# Designing a nanobody against a sigma-70 subunit

The target is the RNA polymerase subunit sigma-70 from Sellimonas intestinalis, or possibly one domain of it.

Target sequence: MDKKILEDYIDACEFIKETEAEIKKLEMKKRFVQDKVRGSNPDWPYEERSFSLGGSVETAADAFTLAREKRILEEQRKVASDLKLGVEEWMKEIPFRMQRIIRYKFFNRLSWEEVAMLMGQKCTAGSVRMEYQRFMEEN

The binder is a nanobody of 114 residues, starting from this sequence: QVQLVESGGGLVQVGGSLRLSCVVSGSITYVVLDGWYRQAPGKRREMVADIFRDGETFYAGSVKGRFTISRDNAKKTSYLQMNNVKPEDTGVYYCRLLLYRGYWGQGTQVTVSS

Here is the predicted structure of the unmutated complex.
């Protein structure tokens, strides 16, 4: 095990965020189409019919894409969980202080400011980030 | 330094069959799925089929029942079996590994003639 396992975990988490954002976009799009079809404009049968046909085609394609994105997200989460287990094993070989920094920053997803507050009165966001960066460069 | 090489494209008659291959070379950190995409002239690249690590598959509606994706992990090769092809299947076919760094090959041309 080496530091690459942590870098892989961080990257996997970023891909999860991207997939979650795409799913959110598709779910918002689906809700908007459903509101239009439900007669947000009841005196609009001709335009609603045209939008429903276009919306139905777009909604069906979006529904397929949404299901696919959700399946990808499920697999990405499995991969990230496996990587996290590897990170836990790698961390057994590094100083306890660095273990705390890594857990706060990347497992708990705190800002560097929040990590600094937890690490002690004399730490700053910049100092803790630099400590992490130097450690990763040396290993 | 991952490379994807698609092969197996060519001219095929309507109703015919063709098998595409994608060979992966290089070191891969992790993979989410193997995928096949296609791009018809003047159209956007579209998803065709996916196969996940556990063997679960997804197919675009336009190819479901006609195309089959499979994988040979020992040979690091993904296959797309195209049966009962139609003119709308004409295009450049690309394989893709959905990694945290996604990679594309150069593609292989499939042309369906009537």
């Amino acid at each position: 095990m080496d530091k690459k396992i942590l870098e892989d975990y961080i990257d996997a988490c970023e891909f999860i965020k991207e997939t979650e954002a795409e799913i959110k976009k598709l779910e918002m799009k689906k809700r908007f189409v459903q509101d239009k079809v439900r007669g947000s404009n009841p005196d609009w049968p001709y335009e609603e019919r045209s939008f429903s046909l276009g919306g139905s085609v777009e909604t069906a394609a979006d529904a397929f894409t949404l299901a696919r994105e959700k399946r990808i997200l499920e697999e990405q989460r499995k991969v990230a969980s496996d990587l996290k287990l590897g990170v836990e094993e790698w961390m057994k070989e590094i100083p306890f202080r660095m273990q705390r920094i890594i857990r706060y920053k990347f497992f708990n997803r705190l800002s560097w400011e929040e990590v600094a507050m937890l690490m002690g009165q004399k730490c700053t966001a910049g100092s803790v980030r630099m400590e992490y960066q130097r450690f990763m460069e040396e290993n | 330094q991952v490379q994807l090489v698609e092969s197996g494209g060519g001219l095929v008659q309507v109703g015919g069959s063709l098998r595409l291959s994608c060979v992966v070379s290089g070191s891969i950190t992790y993979v989410v799925l193997d995928g096949w995409y296609r791009q018809a002239p003047g159209k956007r690249r579209e998803m065709v089929a996916d196969i996940f690590r556990d063997g679960e598959t997804f197919y675009a509606g336009s190819v479901k029942g006609r195309f089959t994706i499979s994988r040979d992990n020992a040979k690091k090769t993904s296959y797309l079996q195209m049966n009962n092809v139609k003119p709308e299947d004409t295009g450049v076919y690309y394989c893709r590994l959905l990694l945290y760094r996604g990679y594309w090959g150069q593609g292989t041309q499939v042309t369906v003639s009537s």

The site is helical, with one stretch running from target Ile5 to Phe15 and another from Phe64 to Leu83. Between them they offer a mix of acidic, basic and hydrophobic side chains. Numbering is sequential along each chain and follows no antibody scheme.

Every structure and outcome here is a computer prediction, not a laboratory measurement. All replacements are in the nanobody, and each mutant is compared with the parent sequence, meaning the best design up to that point.

1. Is the Tyr30→Ile, Asp50→Tyr mutant predicted to hold the target as well as the starting design? Tyr30, in CDR1, rests on target Val79, and Asp50, in CDR2, forms a salt bridge with target Arg68. No, its predicted hold is far weaker, and it has no reliable placement on the target. Trading a charge partner for a bulky ring is a plausible cause, though Ile30 may contribute.

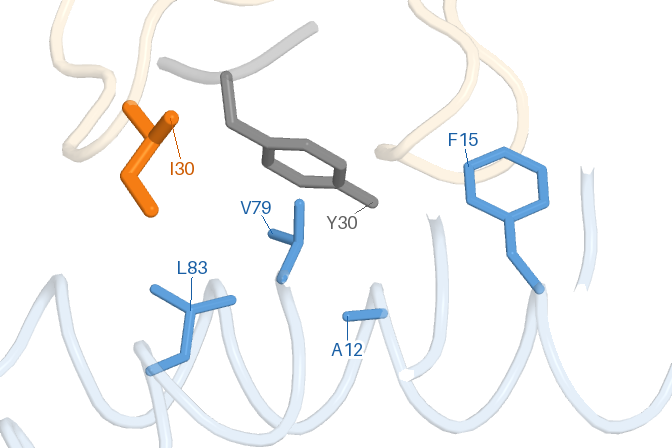
Tyr30→Ile is shown with target Ala12, Phe15, Val79 and Leu83, the old side chain in gray, the new one in orange and target residues in blue. These views use one predicted model apiece and draw its polar contacts as dashes; the description keeps to bonds found in a majority of the models.

2. Is predicted binding worse or better with Val32→Asp and Phe52→Tyr? Val32 lies against target Glu75 and Gln76, and Phe52 against Arg71, Ile72 and Glu75. Worse. Asp32 finds no lasting contact, perhaps because Glu75 repels it. Tyr52 and nanobody Leu33 both lose target Ile72, and a new salt bridge from nanobody Arg53 to target Asp82 evidently does not compensate.

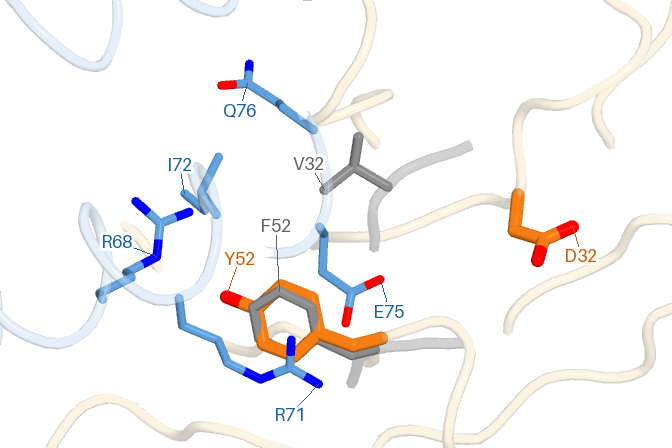
Val32→Asp and Phe52→Tyr are shown with target Arg68, Arg71, Ile72, Glu75 and Gln76.

3. Are Val31→Gln and Asp50→Trp expected to make the nanobody stick better? Val31 only grazes target Val79, while Asp50 pairs with target Arg68. No, predicted binding is much worse, and the complex has no dependable arrangement. Since Val31 makes so little contact, suspicion falls on the large, uncharged Trp50, although the two are not tested apart.

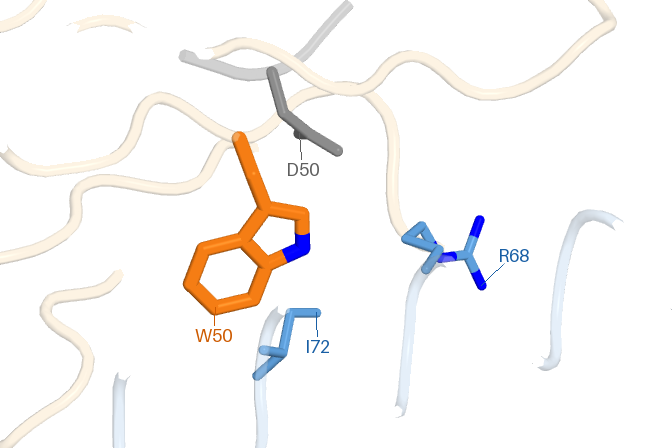
Asp50→Trp is shown with target Arg68 and Ile72.

4. Are Tyr100→Leu and Arg101→Pro a gain, a loss or neutral? In CDR3, Tyr100 hydrogen-bonds to target Asp8 and leans on Asp11 and Phe15, which Arg101 brushes. A predicted loss. Both new residues settle against Phe15, but the bond to Asp8 is gone. Leucine has no polar group for that acidic patch, and proline may also constrain the loop.

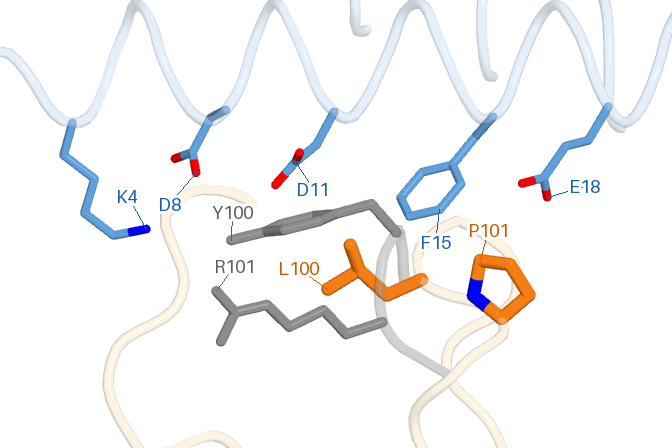
Tyr100→Leu and Arg101→Pro are shown with target Lys4, Asp8, Asp11, Phe15 and Glu18.

5. Is the Tyr59→Val, Gly102→Ser mutant worth synthesizing on the strength of its predicted binding? Tyr59, in CDR2, skims target Phe64, and Gly102, in CDR3, has no persistent contact. Likely yes, as predicted binding improves. Val59 still skims Phe64, Ser102 just reaches target Phe15, and nanobody Leu98 now rests on Phe15 too. CDR3 may be better seated, but neither replacement can be credited alone. Both join the parent sequence.

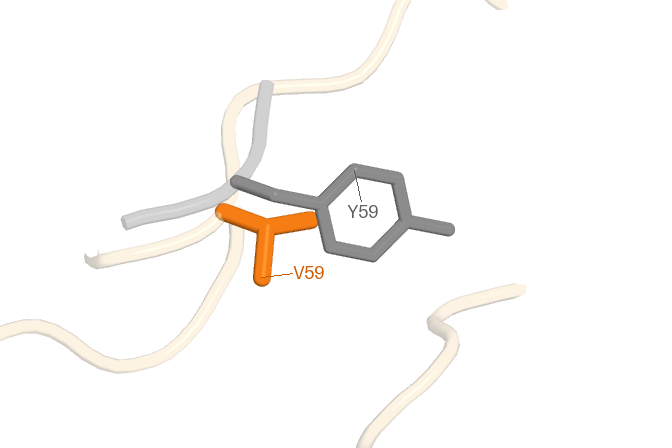
Tyr59→Val is shown, with no target residue near enough to draw.

6. Before Phe58→Val goes on the order sheet, is it expected to hurt binding? In CDR2, the Phe58 ring spans target Phe64, Ala67, Arg68 and Arg71. Yes, predicted binding suffers. Valine reaches only Phe64. A broad aromatic face can cover both hydrophobic residues and the carbon stems of arginines, and valine seems too small for that job.

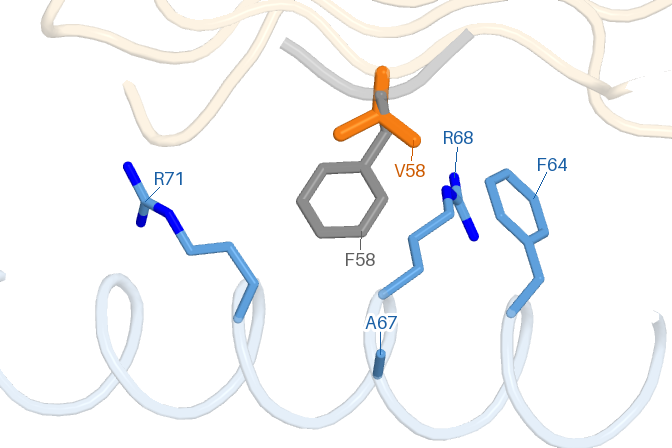
Phe58→Val is shown with target Phe64, Ala67, Arg68 and Arg71.

7. Does the modelled nanobody hold on as well with Arg53→Glu and Tyr100→Ser? Arg53, in CDR2, has no regular target partner, while Tyr100 now hydrogen-bonds to target Lys4 and Asp8 and lies against Asp8 and Ala12. Yes, and it is predicted to hold even better. Glu53 also lacks a partner, Ser100 stays against Asp8 and Ala12 without the hydrogen bonds, and nanobody Val32 gains target Val79. A smaller residue at 100 may allow a closer fit, though the charge reversal at 53 could matter too. Both are carried forward.

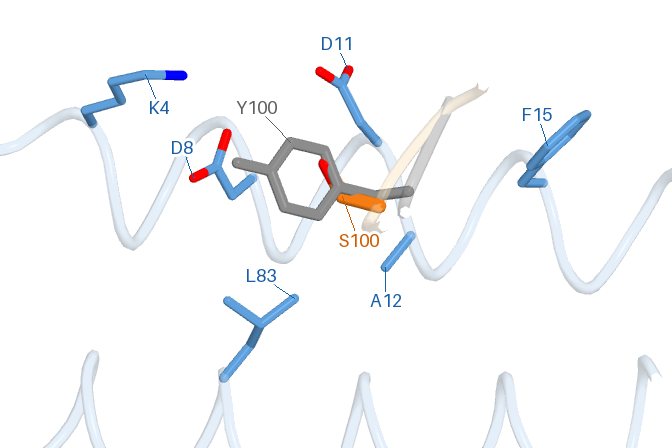
Tyr100→Ser is shown with target Lys4, Asp8, Asp11, Ala12, Phe15 and Leu83.

8. Is binding expected to be worse or better with Phe58→Val and Arg101→Leu? Phe58 covers the target patch from Phe64 to Arg71, and in this parent Arg101 forms a salt bridge with target Asp11. Far worse. Val58 again keeps only Phe64, and Leu101 merely brushes target Glu18 and Thr19. The drop is larger than with Phe58→Val alone, so Leu101 may add to it, although the parent has also changed.

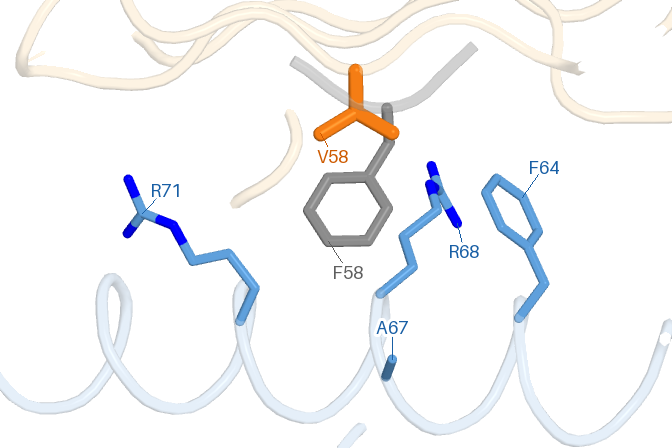
Phe58→Val is shown with target Phe64, Ala67, Arg68 and Arg71.

9. Is Val59→Ile predicted to make the nanobody stick better? Val59 makes only glancing contact with target Phe64. No, predicted binding stays roughly where it was. Isoleucine touches Phe64 just as lightly, so its extra carbon apparently finds little to do at the edge of the interface. The parent keeps Val59.

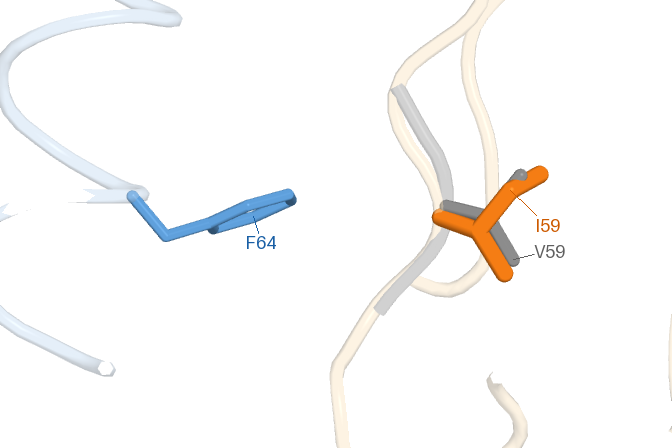
Val59→Ile is shown with target Phe64.

10. Do Phe52→His and Ser102→Ile count as a gain, a loss or neutral? Phe52 sits against target Arg71, Ile72 and Glu75, and Ser102 grazes target Phe15. A large predicted loss, with no trustworthy binding position. The smaller, more polar histidine may cover Ile72 poorly, and isoleucine may crowd CDR3, but their effects cannot be separated.

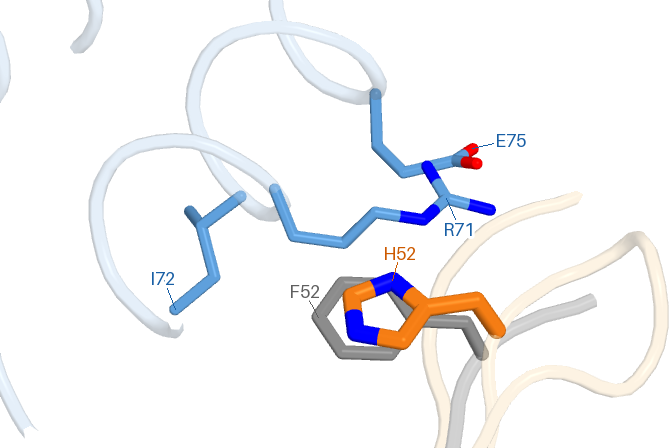
Phe52→His is shown with target Arg71, Ile72 and Glu75.

11. Judging by computed affinity, would Asp54→Glu with Ser100→Lys be worth making? Asp54, in CDR2, forms a salt bridge with target Arg71, and Ser100 nestles against target Asp8 and Ala12. No, it is predicted to bind worse. The longer Glu54 pairs with target Lys78 instead and comes close to the negative Glu75. Lys100 keeps serine's contacts but approaches the positive target Lys4, and nanobody Arg101 loses its bridge to target Asp11. Repulsion at either position could explain the decline.

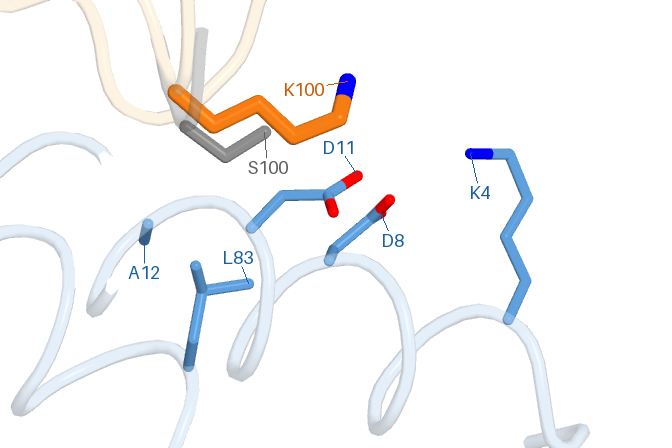
Ser100→Lys is shown with target Lys4, Asp8, Asp11, Ala12 and Leu83.

12. Would ordering Phe52→Tyr on its own be expected to cost any binding? Phe52 lies across target Arg71, Ile72 and Glu75. Yes, predicted binding is weaker. Tyrosine touches the same residues, so the contacts do not explain the result. One possibility is that its hydroxyl is partly buried without a good partner.

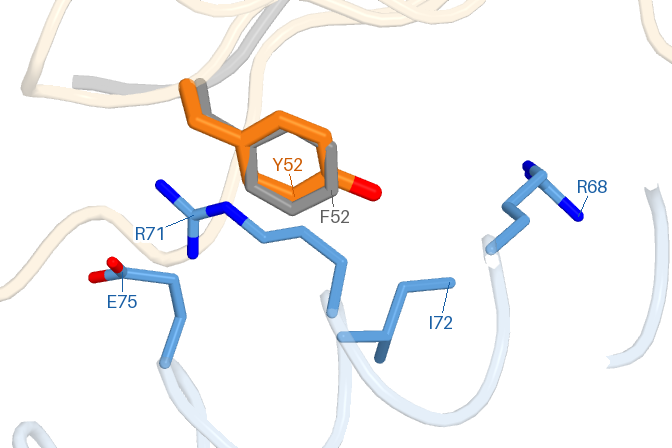
Phe52→Tyr is shown with target Arg68, Arg71, Ile72 and Glu75.

13. Is the Leu99→Lys mutant predicted to grip the target as well as its parent? Leu99, in CDR3, has no consistent target contact. Yes, and the predicted grip is better still. Lys99 has no consistent contact either, so the effect is probably indirect, perhaps through loop shape or charge. On the nanobody, Tyr30 leaves target Val79 and gains Ile5, Glu56 settles against target Arg71, and Arg101 gives up its bridge to target Asp11. Lys99 enters the parent sequence.

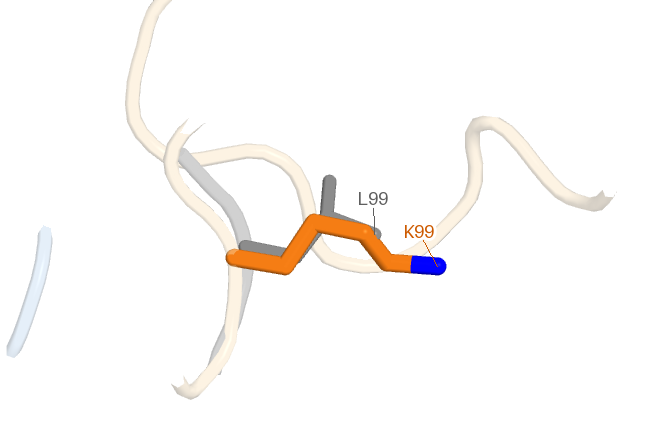
Leu99→Lys is shown, with no target residue close enough to appear.

14. Is modelled binding worse or better with Tyr30→Phe and Ser100→Gly? Tyr30 now rests on target Ile5, Asp82 and Leu83, and Ser100 on Asp8, Asp11 and Ala12. Worse. Phe30 keeps the same neighbors, but Gly100 loses serine's and only skims target Phe15, where nanobody Arg101 takes over from Leu98. This suggests that CDR3 slips without a side chain at 100, though the missing hydroxyl at 30 may also count.

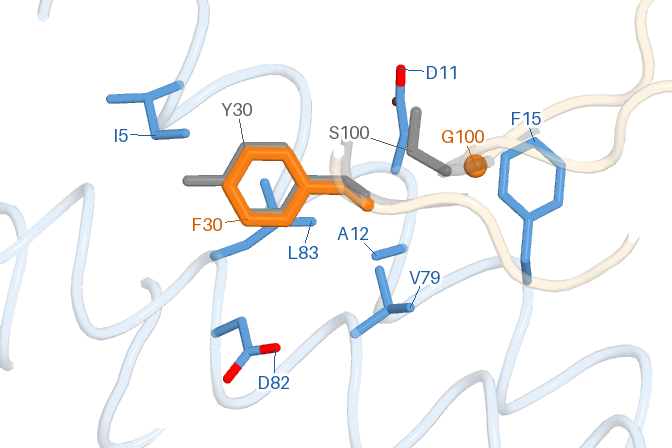
Tyr30→Phe and Ser100→Gly are shown with target Ile5, Asp11, Ala12, Phe15, Val79, Asp82 and Leu83.

15. Are Tyr30→Glu and Asp50→His expected to help the nanobody stick? Tyr30 contacts target Ile5, Asp82 and Leu83, and Asp50 bridges to target Arg68. No, predicted binding is far worse, and no convincing complex emerges. Glutamate would bring a negative charge near Asp82 and hydrophobic neighbors, while histidine removes the one that pairs with Arg68. Either could be responsible.

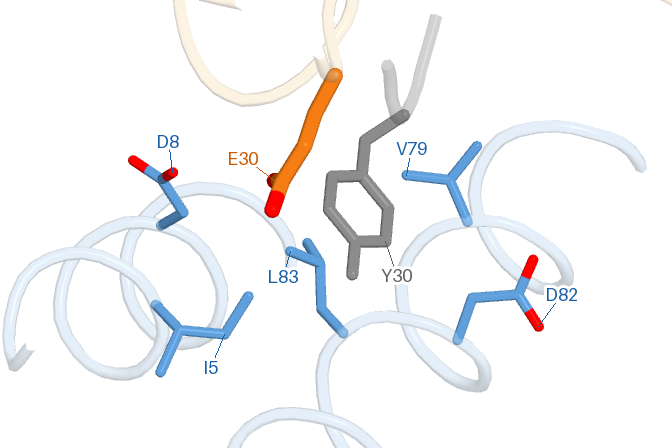
Tyr30→Glu is overlaid on the parent's pose, with target Ile5, Asp8, Val79, Asp82 and Leu83.

16. Is the Glu53→Gln, Leu98→Arg mutant a gain, a loss or neutral? Glu53 lightly touches target Glu75, and Leu98 sits against target Phe15. A predicted loss. Gln53 touches Glu75 much as before, while Arg98 leaves Phe15 and only brushes target Thr19, Ile72 and Gln76. Losing the hydrophobic contact looks the likelier cause.

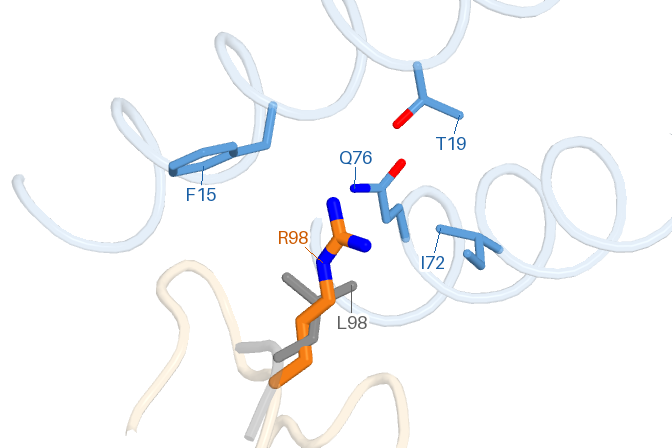
Leu98→Arg is shown with target Phe15, Thr19, Ile72 and Gln76.

17. If higher predicted affinity is the goal, is Asp50→Trp with Phe58→Trp worth synthesizing? Both old residues meet target Arg68, Asp50 through its salt bridge and Phe58 as it also covers Phe64, Ala67 and Arg71. No, it is predicted to bind much worse, with its position on the target unresolved. The tryptophans probably crowd this patch while leaving Arg68 without its acidic partner. Whether Trp58 alone would fit is unknown.

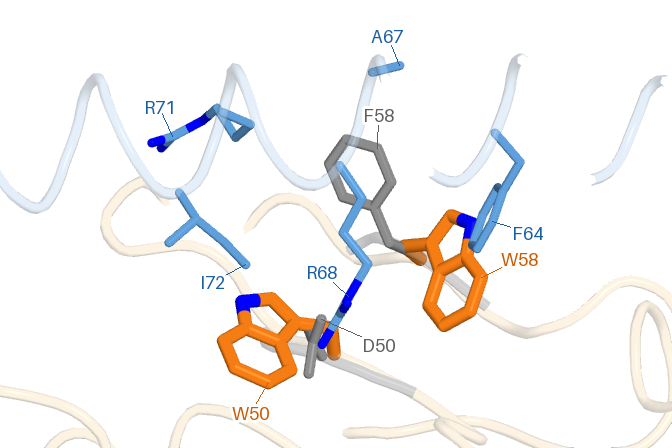
Asp50→Trp and Phe58→Trp are overlaid on the parent's pose, with target Phe64, Ala67, Arg68, Arg71 and Ile72.

The best design overall is mutant 13, which carries Arg53→Glu, Tyr59→Val, Leu99→Lys, Tyr100→Ser and Gly102→Ser. It is predicted to bind far better than the starting design, and its interface is modelled with confidence.

Final sequence: QVQLVESGGGLVQVGGSLRLSCVVSGSITYVVLDGWYRQAPGKRREMVADIFEDGETFVAGSVKGRFTISRDNAKKTSYLQMNNVKPEDTGVYYCRLLKSRSYWGQGTQVTVSS

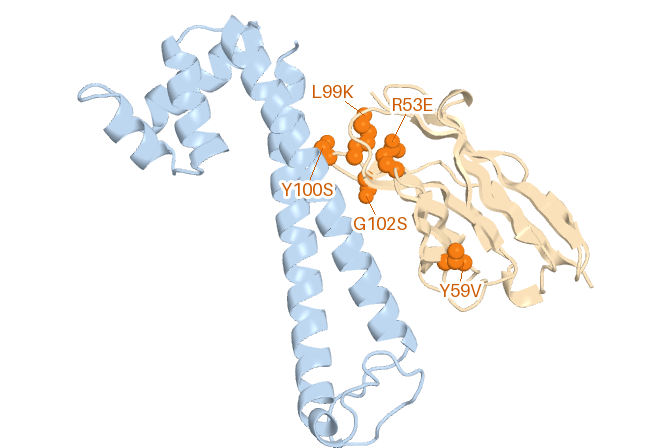
The whole final complex is shown with the target in pale blue, the nanobody in pale orange and the side chains that differ from the start as orange spheres.

So what does this target want from a binder? Around target Arg68 and Arg71, the predictions favor acidic partners set among aromatic rings. Nanobody Asp50 pairs with Arg68, which also hydrogen-bonds to framework Tyr37, while Asp54 and Glu56 pair with Arg71. Every mutant lacking Asp50 is predicted to be far worse, though each has a second replacement too. Single replacements give the clearest evidence, and they favor phenylalanine over tyrosine at 52 and over valine at 58.

Around that center, the favored design covers the target's helices with largely hydrophobic side chains: Met47 on target Phe64, Leu33 on Ile72, Val32 on Val79, Tyr30 on Ile5 and Leu83, and Leu98 on Phe15. At nanobody position 100, facing target Asp8, Asp11 and Ala12, the predictions lean toward a small polar serine, though it is never tested alone. They also reward changes with little direct contact, most clearly lysine at 99, while position 59 takes valine or isoleucine about equally.

The predictions argue against bulky, uncharged rings in place of Asp50, more polar rings at 52 and a small side chain at 58. More tentatively, they disfavor charges at the hydrophobic contacts made by 30, 32 and 98, and longer side chains that bring like charges near target Glu75 or Lys4.